The target is a GNAT family N-acetyltransferase from Kiloniella, possibly a single domain of it.

Target sequence: MSIQTGRTAILVPMTEADYPVWRERGIKAYAEDKAQSGYSLENAQKLSEESYTTSLPKGVNTPDNYIFTILNASEQPVGALWFAAKEDYGKKTAFIYDIEINLAERGKGLGKATMLALEAEIKKLGINRIGLHVFAFNKTAHALYASLGYKSTDITMEKII

Starting binder sequence, an 83-residue minibinder: SEEVIEELLEALADAEDQYEVIMRILSFVKENVEKGDEKEREIFEGSWDDFVDEIMGGDFEEDFSIDELIELFTNILRKHLNQ

A model of the two together, with the target as the first chain:
Amino acid sequence: MSIQTGRTAILVPMTEADYPVWRERGIKAYAEDKAQSGYSLENAQKLSEESYTTSLPKGVNTPDNYIFTILNASEQPVGALWFAAKEDYGKKTAFIYDIEINLAERGKGLGKATMLALEAEIKKLGINRIGLHVFAFNKTAHALYASLGYKSTDITMEKII
Amino acid sequence: SEEVIEELLEALADAEDQYEVIMRILSFVKENVEKGDEKEREIFEGSWDDFVDEIMGGDFEEDFSIDELIELFTNILRKHLNQ
């Protein structure tokens, strides 16, 4: 439930019917990221598909993985999100892998409402730590998450000689 | 209202990247919310919320130029100021 008045994002578990389209879109996007990291396009595609198969072996029913369709106040689908509950040596983290808000829904207050609703879902799991990854060149995303209270935990650097 | 836009543009004039622009916009919004009455709080909080919504549309990896971010927020703020 959103705590901000006047704007609403409702998170509902993604249906089995919607999952294949979402999965295929995610595989393509992740493959593009892998190709940028030095893999051939063919290998990037294969690795991306293997990653999804490994991460979500039971699809929407995969334990510790939460895949939501985002609904607006009229209960129409306007996006999707996916996070996984992770535990490492007693440290519980909800790691966000994907947040998508349909481009046609810009200017309707769904972005902030979605983040608030996501935090509420994570709290229901007894988790108070949220993680995500931002590419260093994406200064807009970095600032956006900083404005939402996120802080960098690690920075990975390279030098080409 | 034109004075507010001029103050904003001065605050953003020498920002070096998108991170700095967005953080300066946030600071500008927070200052005006803190100092203002309820109407000013609604204007600036609403402008910030609309701005965030615009840059979150699609996916979070979309990158805007400095000029695009400044123009986007300026237009949003003008709309709220003219209500």

The structures and the effects described here are all computed from modelled complexes, and no experiment has confirmed any of them.

The first variant makes two changes to the starting binder, which serves as the first template: L to F at position 26 and F to W at position 64. L26, in the binder's second helix, rests against the target's S147. F64, in a loop, only grazes R106 and T140 of the target. Together the changes are predicted to improve binding, so this variant becomes the template. F26 still meets S147 and W64 still touches T140 lightly, while the binder's M23 and F60 gain contacts with target alanines. Larger aromatic side chains probably offer more surface to this edge of the site, but the pair was tested together, so neither change can be credited alone.

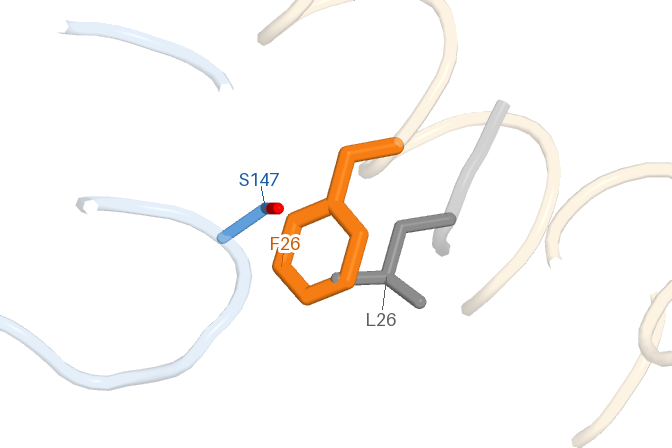
L to F at position 26 of the binder, near the target's S147, with the old side chain in gray, the new one in orange and the target in blue. These views use one predicted model apiece and draw its polar contacts as dashes; the text goes by what most predictions agree on, which may be fewer bonds.

The next variant combines D to T at position 53 with D to E at position 59. D53, in the third helix, sits against the target's G107 and G109, and its side chain hydrogen-bonds to the backbone of the stretch from G107 to G111. D59, in the following loop, has no steady target contact. Predicted affinity is lower, and the template stays. T53 keeps hydrogen bonds only to the backbone of L110 and G111, while E59 comes close to the target's E100, a like charge. Either the lost hydrogen bonds or the new repulsion could contribute, and the pair doesn't separate them.

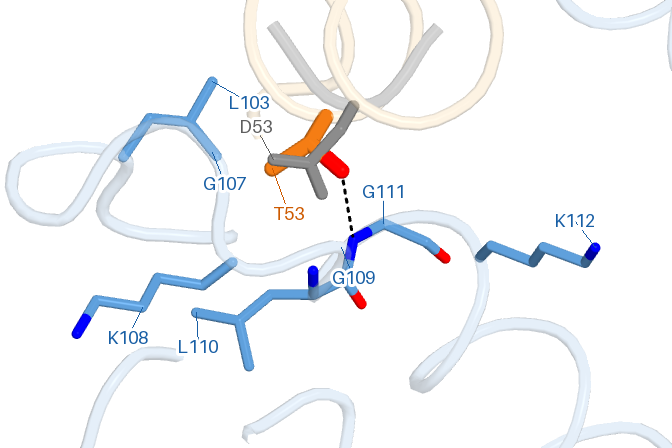
D to T at position 53 of the binder, beside the target's G107, K108, G109, L110 and G111.

Three changes come next: Y to F at position 19, W to F at position 48 and M to D at position 56. Y19, in the second helix, contacts the target's H142 and A143. W48, in the third helix, touches S147, and M56, in the loop after that helix, reaches G111, M115 and L144. The variant is predicted to be very harmful, and the template is kept. The model no longer places the binder reliably, so there are no new contacts to read. A charged D56 would suit the greasy surroundings of M115 and L144 poorly, which may be part of the trouble, but the other two changes can't be ruled out.

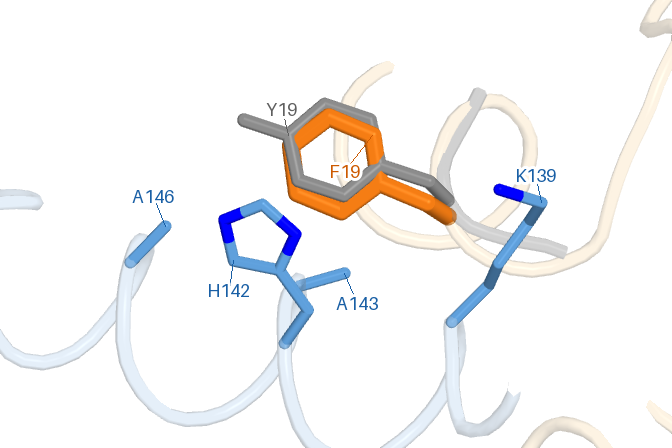
Y to F at position 19 of the binder, with the variant laid onto the earlier design's pose, near the target's K139, H142, A143 and A146.

A single change follows: E to Y at position 54, in the third helix, where E54 has only light contact with the target's R106 and G107. On its own, this change is predicted to impair binding, and the template remains. That is less obvious than it sounds, because Y54 makes fuller contact with both residues, and neighboring D50 and D53 gain contacts too. M23 loses its touch on A146, but this hardly seems enough to account for the result. The contacts leave it unexplained.

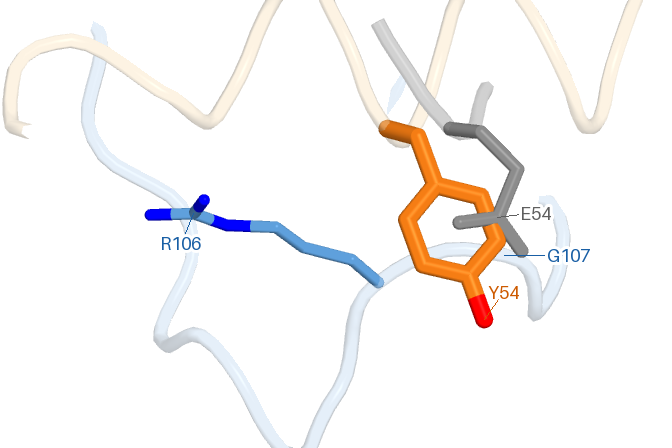
E to Y at position 54 of the binder, beside the target's R106 and G107.

The next variant also carries one change, M to I at position 56. In the template, M56 contacts the target's G111, M115 and L144. Predicted affinity is lower, so M56 stays. I56 keeps M115 and L144 but gives up G111, and contacts made by M23 and D53 elsewhere also thin out. Isoleucine is as greasy as methionine but shorter, so it may simply reach less of this patch.

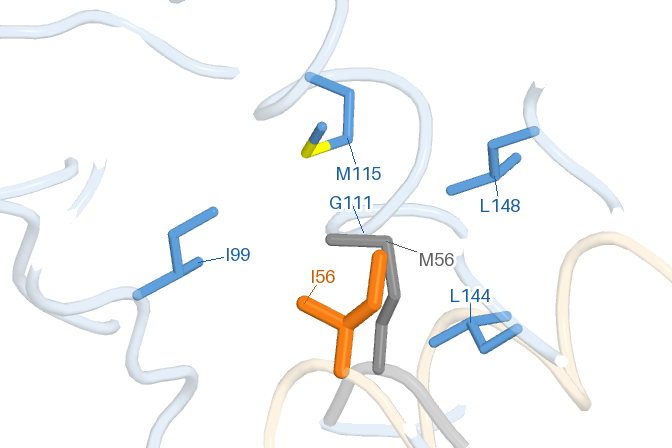
M to I at position 56 of the binder, near the target's G111, M115 and L144.

Now V changes to F at position 52, in the third helix, where V52 touches only the target's L144. This change is predicted to be helpful, and the variant becomes the new template. F52 spreads over G111, K112, L144 and L148, and the binder's I55 also picks up L144. The larger hydrophobic side chain probably covers more of the greasy surface around the two leucines. D53, meanwhile, exchanges some of its backbone hydrogen bonds for one to K112.

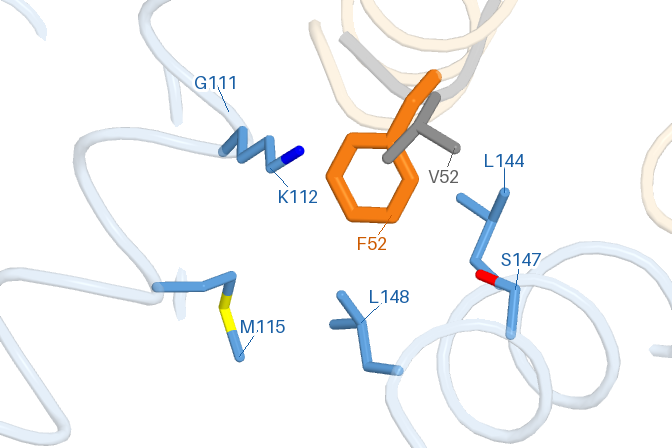
V to F at position 52 of the binder, near the target's G111, K112, L144 and L148.

On this new template, two familiar changes are made together: E to Y at position 54 and M to I at position 56. E54 now forms a salt bridge with the target's R106, and M56 touches I101, G111 and M115. The pair is predicted to impair binding, and the template holds. Y54 still lies against R106 and G107 but cannot replace the salt bridge, since tyrosine carries no charge. I56 is left with L144 alone. Gains by Q18, Y19 and D63 don't appear to compensate.

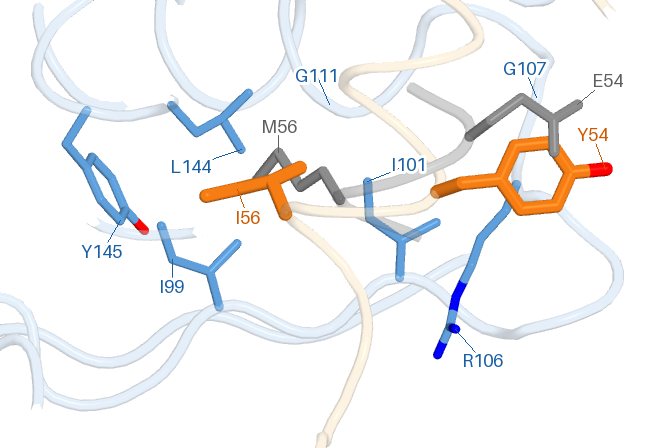
M to I at position 56 and E to Y at position 54 of the binder, around the target's R106, G107, G111 and L144.

Three changes are combined in the next variant: F to T at position 52, G to Q at position 57 and E to D at position 61. F52 covers G111, K112, L144 and L148 of the target. G57, in the loop, grazes I101, L103 and R106, while E61, also in the loop, lies against A29 and D33, with the like charges of E32 and D33 close by. The result is a large predicted loss, and the template is unchanged. The binder shifts on the target; T52 keeps only L144, Q57 hydrogen-bonds to R106, and D61 has no steady contact. The small, partly polar T52 covers far less greasy surface, a plausible contributor among three changes.

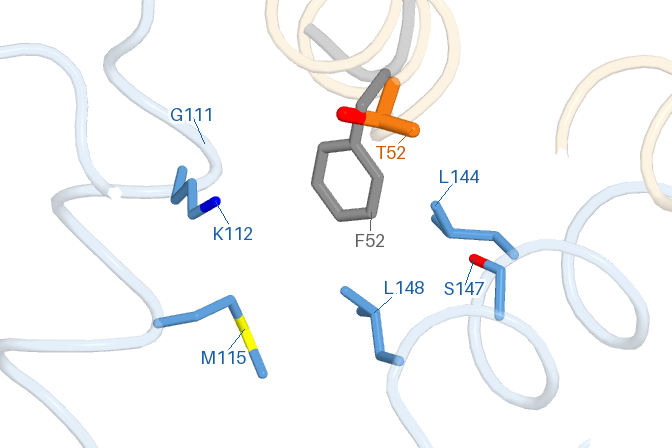
F to T at position 52 of the binder, near the target's G111, K112, L144 and L148.

The following variant has G to N at position 46, E to Y at position 54 and M to I at position 56. G46, in the third helix, has no steady target contact; E54 again pairs with R106, and M56 touches I101, G111 and M115. This trio is predicted to improve binding and becomes the template. N46 now reaches the target's R7, Y54 hydrogen-bonds to the backbone of R106, and I56 meets I99, L144 and Y145. The same changes at 54 and 56 were predicted to be harmful on this very template without N46, so N46 makes the difference in this setting. Its new contact with R7 may help, although the binder also shifts its pose.

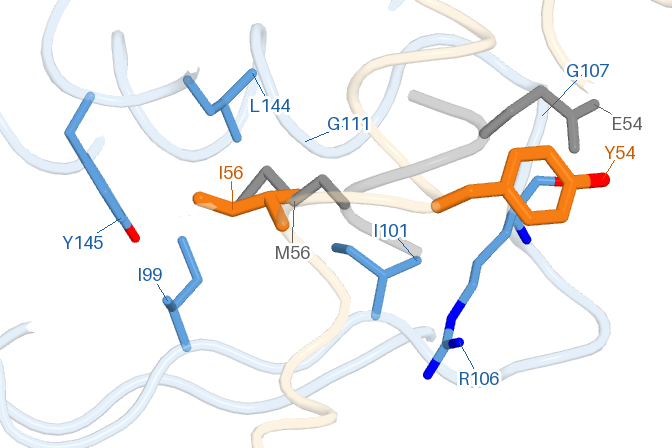
M to I at position 56 and E to Y at position 54 of the binder, around the target's I99, R106, G107, L144 and Y145.

Next, W changes to S at position 64, the loop residue that lies against the target's T140. The change is predicted to be harmful, and W64 stays. S64 has no steady contact with the target, and Q18 loses its contacts with K139 and T140. Serine is small and polar, so it probably cannot cover the surface that the broad aromatic ring does.

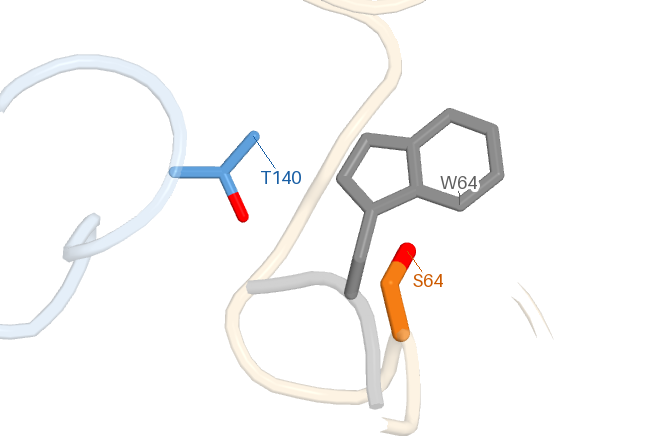
W to S at position 64 of the binder, near the target's T140.

Two changes in the third helix follow: E to F at position 42 and D to E at position 49. E42 has no steady target contact, while D49 rests against the target's K112. Predicted affinity is much lower, and the template is retained. Yet E49 keeps K112 and even forms a salt bridge with it, while F42 still touches nothing on the target. N46 does lose R7, but the listed contacts don't explain so large a drop, nor show which change is to blame.

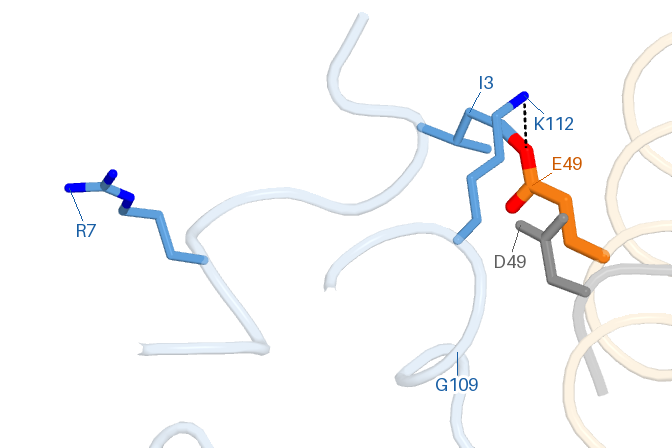
D to E at position 49 of the binder, near the target's K112 and R7.

Position 52 returns with F to V. F52 touches G111, K112, M115, L144 and L148 of the target. Despite all that contact, the change is predicted to be helpful, and the variant becomes the template. V52 keeps only L144, while I56 gains G111. This is the reverse of the earlier change at this position, made when M56, E54 and G46 were present. A smaller side chain may now leave better room for I56, so the preferred size here seems to depend on the neighbors.

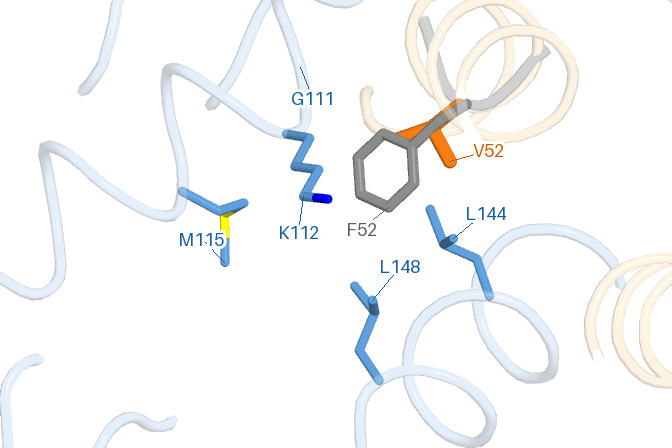
F to V at position 52 of the binder, near the target's G111, K112, M115, L144 and L148.

The next variant pairs I to K at position 56 with F to M at position 60. I56 touches I99, G111, M115 and L144, and its backbone hydrogen-bonds to the target's Y145. F60, farther along the loop, lies against A29 and E32. The pair is predicted to impair binding severely, and the template stands. The model gives no dependable placement, hence no new contacts. A positive charge at 56 is likely a poor match for this mostly greasy patch, though the loss of the aromatic ring at 60 may matter as well.

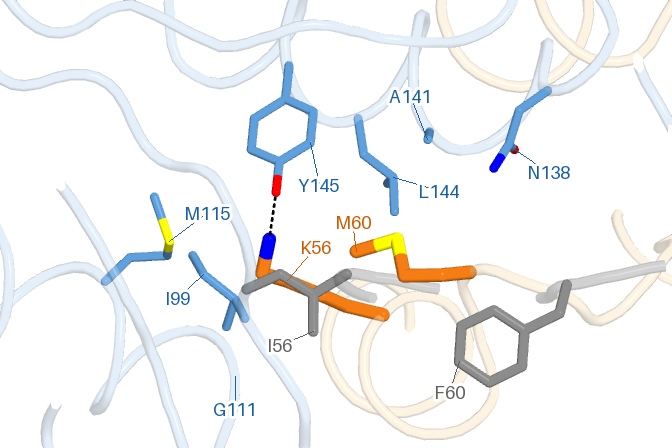
I to K at position 56 and F to M at position 60 of the binder, around the target's I99, G111, M115 and L144.

Three changes come together next: D to Y at position 17, N to M at position 46 and D to T at position 63. D17, in a loop, forms a salt bridge with the target's K139, and N46 touches R7. D63, in another loop, contacts N138, while its side chain hydrogen-bonds to T140 and to the backbone of K139 and T140. The variant is predicted to be strongly harmful, and the template is kept. Once more the binder cannot be placed with confidence. Losing the negative charge opposite K139 is one plausible cause, but the three changes can't be told apart.

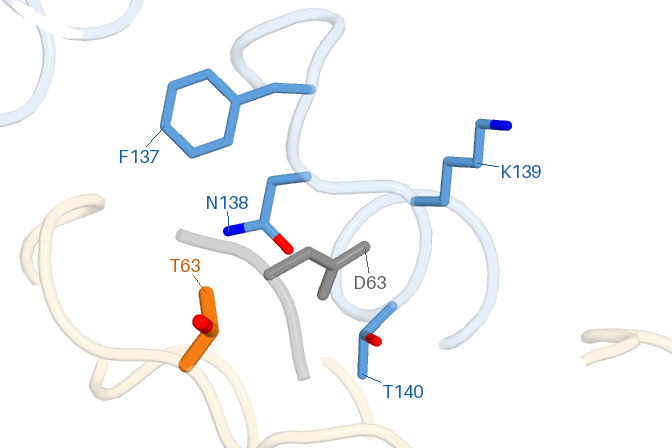
D to T at position 63 of the binder, with the variant laid onto the earlier design's pose, near the target's N138, K139 and T140.

The last variant changes I to L at position 22, in the second helix, where I22 contacts the target's T140 and A143. The change is predicted to be harmless, with binding about the same, and the template keeps I22. L22 touches the same two residues, as might be expected from two greasy side chains of equal size.

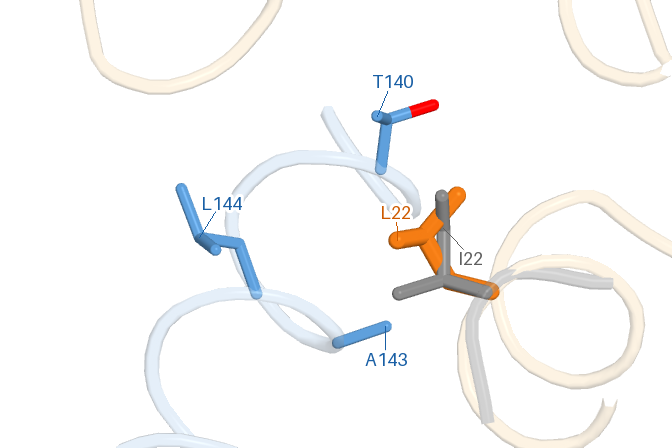
I to L at position 22 of the binder, near the target's T140 and A143.

The best design is therefore the variant that restored V52. Relative to the start it carries F26, N46, Y54, I56 and W64, and its predicted binding is far better.

Final binder sequence: SEEVIEELLEALADAEDQYEVIMRIFSFVKENVEKGDEKEREIFENSWDDFVDYIIGGDFEEDWSIDELIELFTNILRKHLNQ

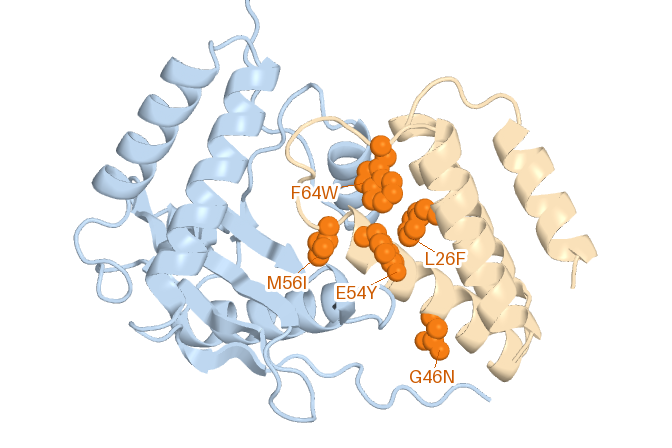
The whole final complex, with the target in pale blue, the binder in pale orange and the side chains that differ from the start as orange spheres.

What the predictions favor is a binder that matches two kinds of surface. Around the target's I99, M115 and L144, positions 52 and 56 want uncharged, greasy side chains. Their best sizes are linked: F52 helps beside M56, while V52 is better once I56, Y54 and N46 are in place. D or K at 56, and T at 52, appear only in variants that fare much worse, always with other changes, so they are best avoided without being proven culprits. At position 22, I and L serve equally well.

The glycine-rich stretch from G107 to G111 and the nearby lysines and arginines favor acidic residues. D53 hydrogen-bonds to that backbone, while D17, D49 and D50 pair with K139, K112 and R7. D63 hydrogen-bonds near T140. Replacing D53, D17 or D63 accompanies a predicted loss each time, though never as a lone change. Even the conservative D to E at 49 comes with a large loss, in company with F42.

Aromatic residues suit the rim. W64 is clearly preferred to S, while Y19 and F60 are sensible to keep, on less certain evidence. Y54 is predicted to help only alongside N46 and I56, so changes that fail alone can merit another try in a new setting. Finally, acidic side chains are best kept away from the target's own acidic residues, E32, D33 and E100, where like charges would meet.